# Tuning a minibinder for CyaY

The target is the iron-sulfur cluster assembly protein CyaY from Rhodospirillales.

Target sequence: MELSAFETIADTTLGSYAEIIDEAIGDVADVDFQSGILTIELDSGGQYVINKQAPTRQVWVSSPVSGASHFTYEDGVWRATRSDDVLAEMLSKELTDKTGVTVAL

Starting binder: QEEKEKIKLSREEIEQFVENYKKVLRKMKEFNEKHFLDILEELKEGVGDDEDLYEKALEELMNAYDNFLYNRRSFFGRRSRN

Modelled complex:
């Protein structure tokens, strides 16, 4: 994947996630997206940190639920490098489970 | 045949990879050991057989970890987060 394409797609993805997550759970979480890093601090405890890793063309996730995972963009979706997980589905499920509010990325 | 199973990274790309981790550490409230170990593993794969580059990058990561500990020690008198 070309670096410029990665940067555009990753920024668009994380920016969209920030908006959707903040609208859904902003009353019970602190959502921030700056400099390619999306952070989600849950009032209930735990912190997500999701960042662009342009050198590897990946999005990296630190999750209080699933630990650490890496995603590459393949065929229109961000797929985990070590499982069949899709980033949008994983985050949607974890945040919905943690907050009781539907998050649909 | 530079394109093996994993993408090899240039010295500049390795330095950017480490710099990105430094930025992530500044935002983290707690150190995530699993995340750090994954960073080390991806770094090792990214540098391939360039052991000098790996050692340099590893030193940078350890410095970032030291800064994380130092900043948290300096901030442990805090009463709230920013």
């Amino acid at each position: 994947m070309e670096l410029s394409a990665f940067e555009t797609i990753a920024d668009t993805t994380l920016g969209s996630y920030a908006e959707i997550i903040d609208e859904a759970i902003g009353d019970v979480a602190d959502v921030d997206f700056q400099s390619g890093i999306l952070t989600i601090e849950l009032d209930s405890g735990g912190q997500y940190v999701i960042n662009k890793q342009a050198p590897t063309r990946q999005v990296w996730v630190s999750s209080p639920v699933s630990g650490a995972s890496h995603f590459t963009y393949e065929d229109g979706v961000w797929r985990a490098t070590r499982s069949d997980d899709v980033l949008a589905e994983m985050l949607s499920k974890e945040l919905t489970d943690k907050t009781g509010v539907t998050v649909a990325l | 045949q530079e394109e093996k199973e994993k993408i090899k990274l240039s010295r500049e790309e390795i330095e950017q990879f480490v710099e990105n981790y430094k930025k992530v550490l500044r935002k983290m409230k707690e150190f995530n050991e699993k995340h750090f170990l994954d960073i080390l593993e991806e770094l090792k794969e990214g540098v391939g057989d360039d052991e000098d580059l790996y050692e340099k990058a590893l030193e940078e990561l350890m410095n970032a970890y030291d800064n994380f500990l130092y900043n948290r020690r300096s901030f442990f008198g805090r009463r709230s987060r920013n």

Every structure and binding outcome here is a computed prediction, not a measurement.

## 1. Y21V/K27M/I39T/E42D

With Y21V/K27M/I39T/E42D, the binder is predicted to bind far less tightly than the starting design, which remains the baseline. In the binder's first helix, K27 forms a salt bridge with target D32 and a backbone hydrogen bond with target Q47. Uncharged methionine makes neither, resting against target Q34 and I37. In the second helix, the shorter D42 hardly reaches target W60 and H70. Both losses may contribute.

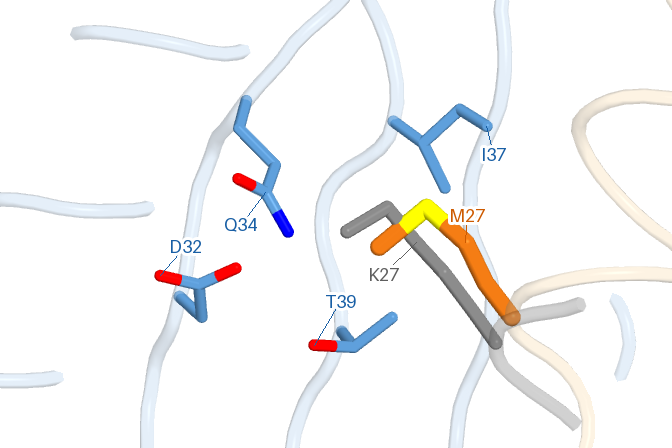
K27M near target D32, Q34, I37 and T39, with the old side chain gray, the new one orange and target residues blue. Here and below, any dashes link polar atoms that lie close in one sampled model; the discussion ignores those that don't recur across predictions.

## 2. L9I/K23N/K29M/I39F

With L9I/K23N/K29M/I39F, computed binding comes out far weaker than for the baseline. No reliable bound structure emerges, so the new contacts are unknown. One suspect is binder loop residue K29, whose salt bridge to target E41 needs a charge that methionine lacks.

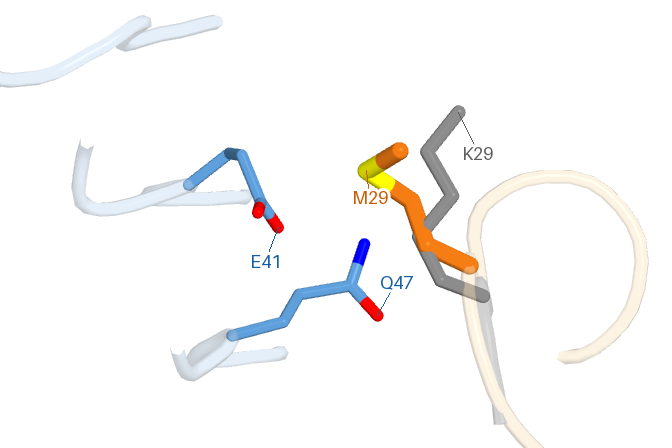
K29M beside target E41 and Q47.

## 3. V24M/K34Y/E42A

The prediction for V24M/K34Y/E42A is strongly affinity-reducing, and the binder's placement becomes uncertain. Binder V24 sits against target I37 and N51, where methionine may be too long. Alanine also removes most of the side chain that binder E42 lays against target W60 and H70.

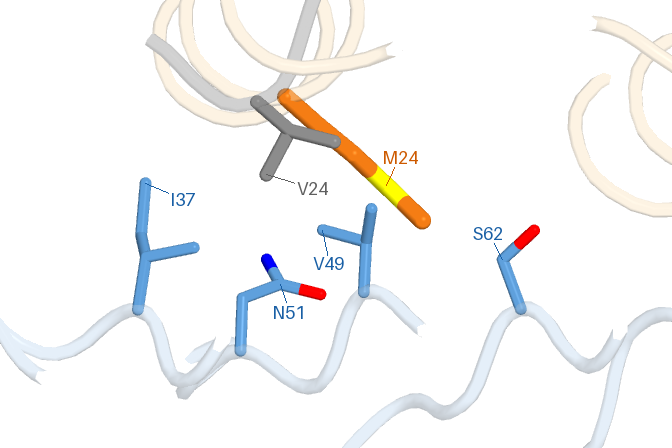
V24M among target I37, V49, N51 and S62.

## 4. K4P/E13D/E42Q/G77A

With K4P/E13D/E42Q/G77A, the modelled binder holds the target less tightly. Shortening E13 in its first helix trades a salt bridge with target R57 for a glancing contact with target P55. Binder Q42 still lies against target W60 and H70 but loses the hydrogen bond to the histidine. The other two positions make no lasting target contact.

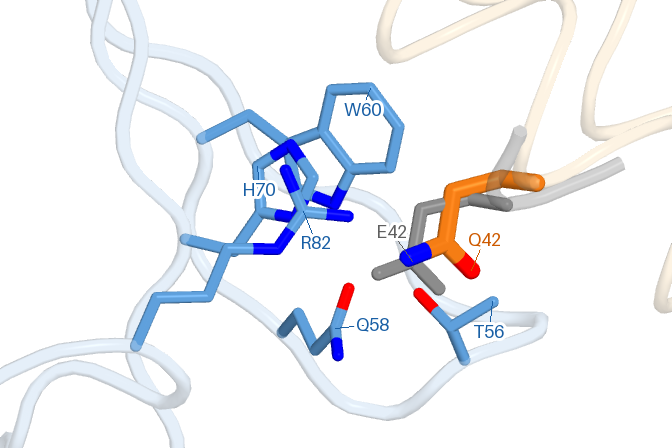
E42Q near target W60, H70 and R82.

## 5. E13P/K27M/E41D/E42K

With E13P/K27M/E41D/E42K, predicted binding is far weaker than the baseline's. There is no trustworthy complex to inspect, but the mutations remove the binder's charged partners for target R57 and D32. Proline may also distort the first helix.

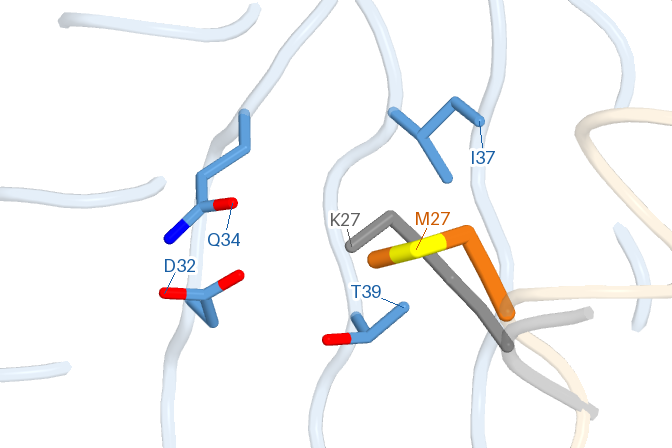
K27M alongside target D32, Q34, I37 and T39.

## 6. K23M/M28N

K23M/M28N is computed to reduce affinity sharply, and it leaves the binding mode unresolved. In the baseline, binder K23 only grazes target I37, and loop residue M28 brushes target Q47, V49 and S62. Such light contacts do not explain the drop, though polar asparagine may be a poor substitute for a greasy side chain there.

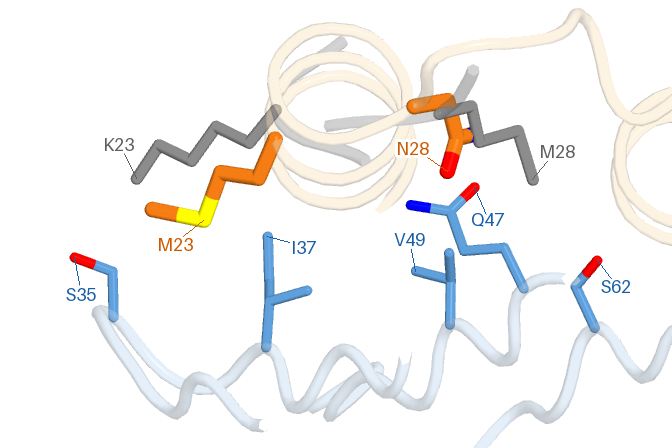
M28N and K23M laid onto the earlier design's pose, near target I37, Q47, V49 and S62.

## 7. E13K/M28F/K29R/K34R

With E13K/M28F/K29R/K34R, the binder is expected to bind much less tightly. It cannot be placed with confidence. Lysine at binder position 13 could repel target R57, and the bulkier F28 and R29 might unsettle the binder's loop beside target Q47.

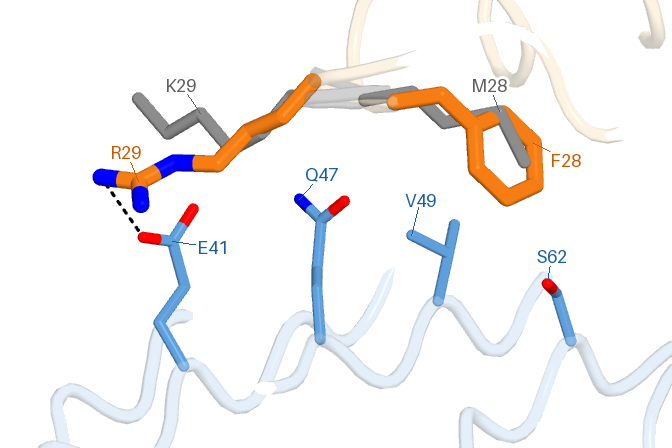
K29R and M28F near target E41, Q47, V49 and S62.

## 8. K29Q/I39E

With K29Q/I39E, modelled binding comes out weaker than for the baseline. Binder Q29 keeps the backbone hydrogen bond to target Q47, but the salt bridge to target E41 becomes a hydrogen bond. Binder E39 still meets target W60, putting a charge where a hydrophobic side chain lay. Either exchange could be costly, and some packing on target Q53 and H70 disappears too.

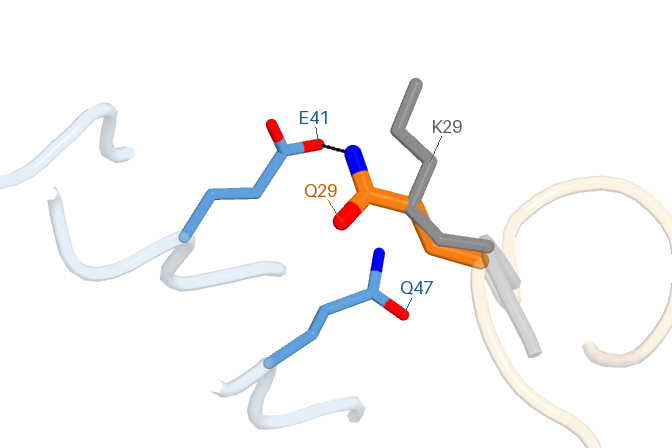
K29Q beside target E41 and Q47.

## 9. F17W/H35T/D38E

F17W/H35T/D38E is predicted to be roughly affinity-neutral, so the baseline stays. The binder's first helix gains a backbone hydrogen bond from W17 to target Q53, while its Y21 and V24 pick up target W60. In the second helix, T35 shifts from target S62 and A68 to W60, and D38E gives up bonds to target H70 and R82. The gains and losses seem to cancel.

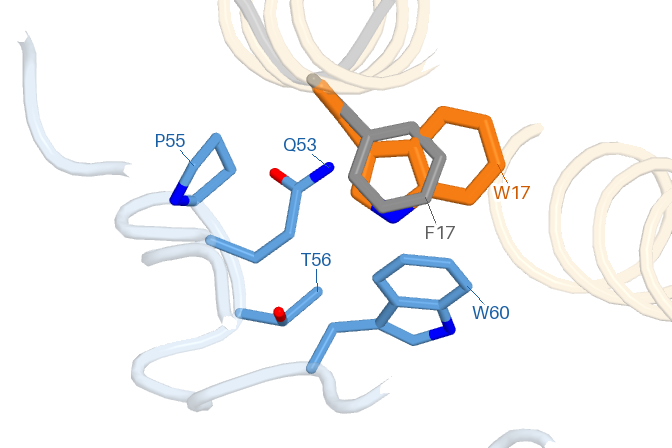
F17W among target Q53, P55, T56 and W60.

## 10. K34V/E59K

With K34V/E59K, the binder is computed to bind less tightly. Its position 34, in the second helix, only skims target A68 with either side chain, and position 59, in the third, has no steady partner on the target. The contacts leave this result unexplained.

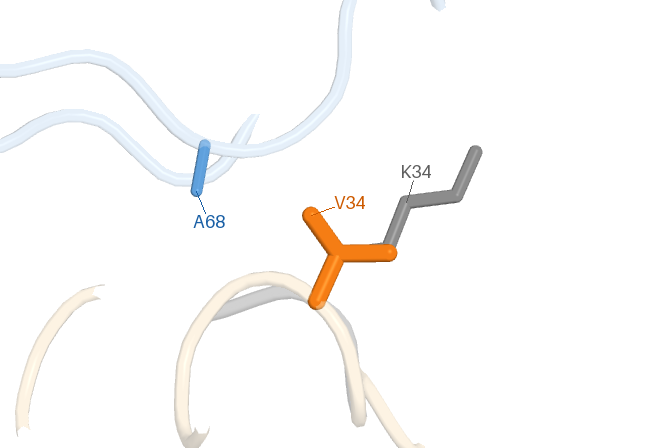
K34V next to target A68.

## 11. L9Q/F17Y/N32Q

With L9Q/F17Y/N32Q, predicted binding falls far below the baseline's, and no dependable complex results. Binder L9 and F17 both lean on target P55, so making them more polar may weaken a hydrophobic patch. Lengthening binder N32 could also spoil its hydrogen bond to target S62.

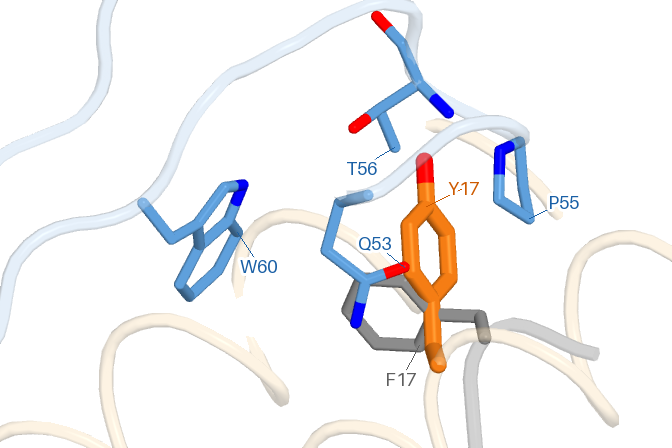
F17Y laid onto the earlier design's pose, among target Q53, P55, T56 and W60.

## 12. E13R/K27L/N32D/E42L

The computed effect of E13R/K27L/N32D/E42L is a large loss of affinity. The new contacts are uncertain, but the chemistry suggests reasons. Arginine brings like charge toward target R57, and the two leucines cannot replace the side-chain bonds to target D32 and H70.

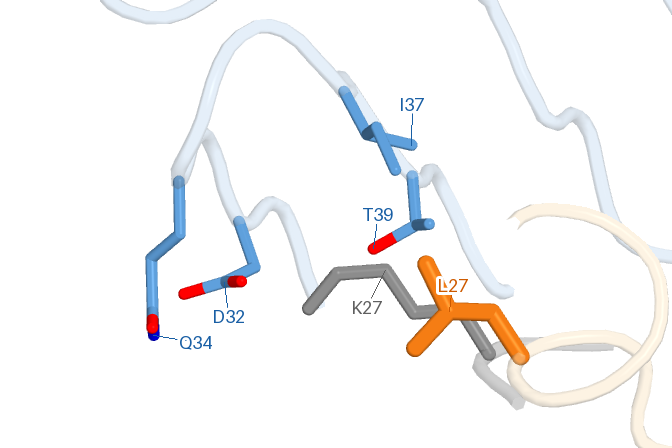
K27L near target D32, Q34, I37 and T39.

## 13. E13W/K29S

With E13W/K29S, the binder is predicted to grip far less tightly. It finds no well-defined position on the target. Neither new side chain is charged, so losing the salt bridges to target R57 and E41 together is a plausible cause.

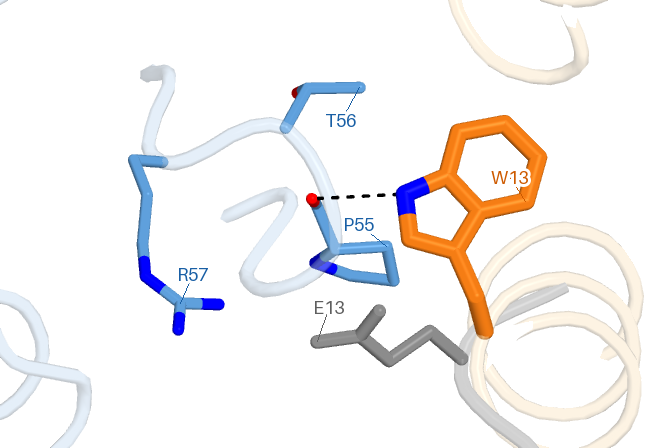
E13W beside target P55, T56 and R57.

## 14. K34V/E42Q/G46H

With K34V/E42Q/G46H, computed binding comes out stronger, and this variant becomes the baseline. All three mutations lie in the binder's second helix. H46 reaches target T56, where glycine had no side chain to offer. Binder Q42 keeps target W60 but lets go of H70, and V34 still just brushes target A68.

K34V and E42Q each appear earlier in a variant predicted to be weaker, which makes the added histidine contact a tempting explanation. However, their companion mutations differ, and G46H is not tested alone.

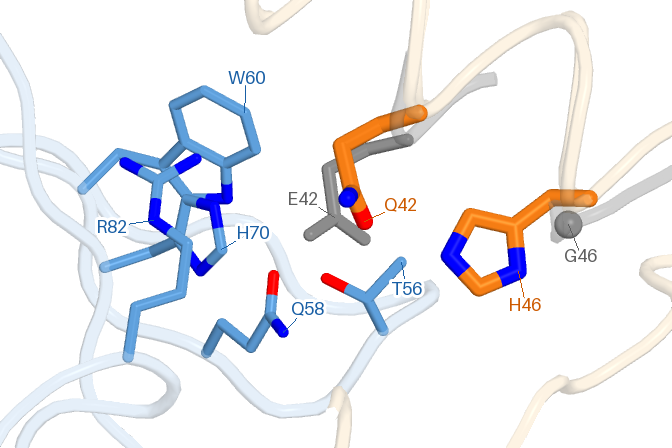
E42Q and G46H near target T56, W60 and H70.

## 15. E13D/Y21F/H35Y/Y70E

E13D/Y21F/H35Y/Y70E is predicted to enhance affinity over the new baseline, and all four mutations carry forward. Binder Y35 keeps histidine's contacts with target S62 and A68, extends to W60 and V61, and hydrogen-bonds to target N51. Binder F21 settles against target Q53 and W60, where tyrosine only grazed Q53.

Fuller aromatic packing probably outweighs the loss of binder K27's salt bridge to target D32. Meanwhile, binder D13 takes over from L9 against target P55, and binder position 70 stays out of the interface.

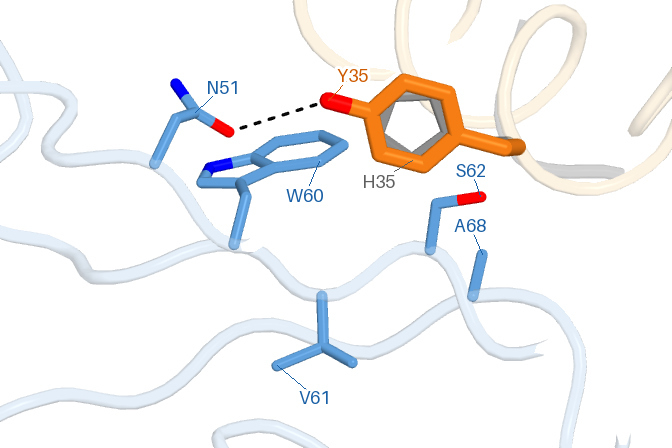
H35Y among target N51, W60, V61, S62 and A68.

## 16. V24A/E30S

With V24A/E30S, the modelled binder binds more tightly and becomes the next baseline. Both positions actually shed contacts: binder A24 keeps target N51 but leaves I37 and V49, and loop residue S30 loses glutamate's hydrogen bond to the backbone of target G46. Elsewhere, binder L9, F21 and M28 gain packing on target P55, N51 and V49, respectively, though binder D13 and D38 lose some. The smaller side chains may let their neighbors seat better.

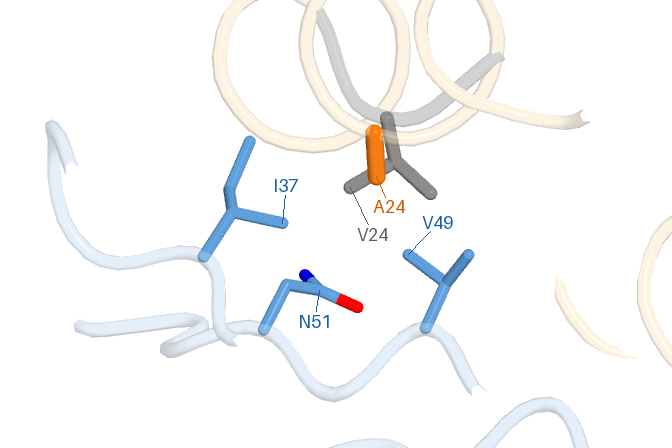
V24A beside target I37, V49 and N51.

## 17. I14V/V18I

With I14V/V18I, predicted binding comes out far weaker than for the baseline, which is kept. Neither first-helix position touches the target steadily, before or after. Yet binder F21, M28 and I39 lose their packing on target N51, S62 and W60, respectively. These conservative swaps may change how the binder packs internally, shifting its binding face.

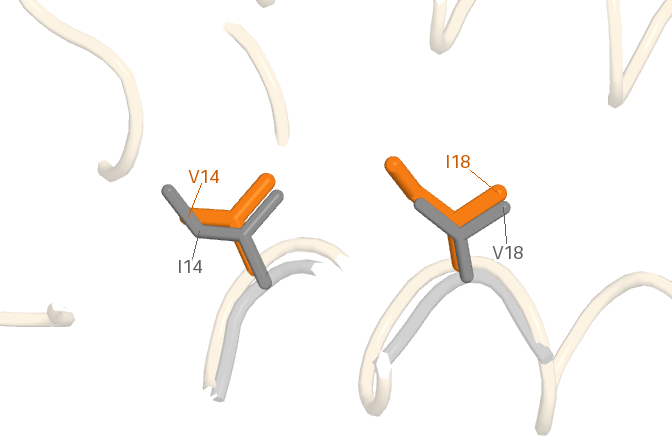
I14V and V18I, with no target residue close enough to draw.

## What CyaY wants from a binder

The best design is variant 16, which has a confidently modelled interface and is predicted to bind far more strongly than the start. It carries E13D/Y21F/V24A/E30S/K34V/H35Y/E42Q/G46H/Y70E.

Final sequence: QEEKEKIKLSREDIEQFVENFKKALRKMKSFNEVYFLDILEQLKEHVGDDEDLYEKALEELMNAYDNFLENRRSFFGRRSRN

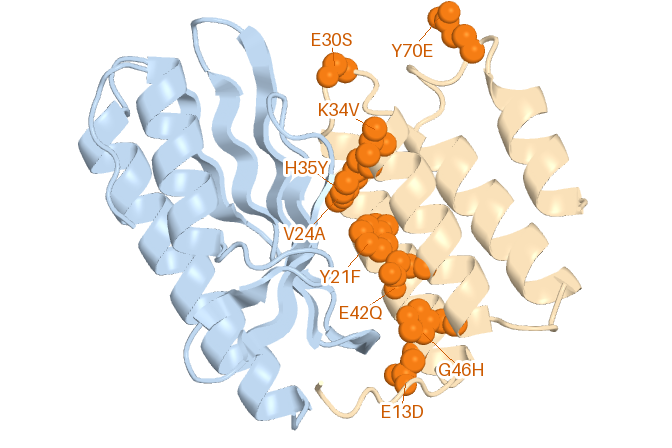
The final complex, with the target pale blue, the binder pale orange and side chains that differ from the start as orange spheres.

Every variant combines mutations, so preferences at single positions are inferences. The predictions favor surrounding target W60 with aromatic side chains at binder positions 21 and 35, backed by hydrophobic I39 and by Q42. Binder L9 and F17 supply nonpolar cover for target P55, H46 adds packing on target T56, and a small side chain seems to suit binder position 24.

Among polar contacts, the predictions favor keeping binder K29 opposite target E41, since every variant replacing it fares worse. The best design also retains binder D38 against target H70 and R82, and hydrogen bonds from binder N20, K27 and N32 to target Q53, Q47 and S62, respectively.

The predictions argue against a positive charge at binder position 13, hydrophobic replacements for K27, and polar ones for M28 or I39. They also favor leaving binder I14 and V18 alone, even though neither makes steady contact with the target.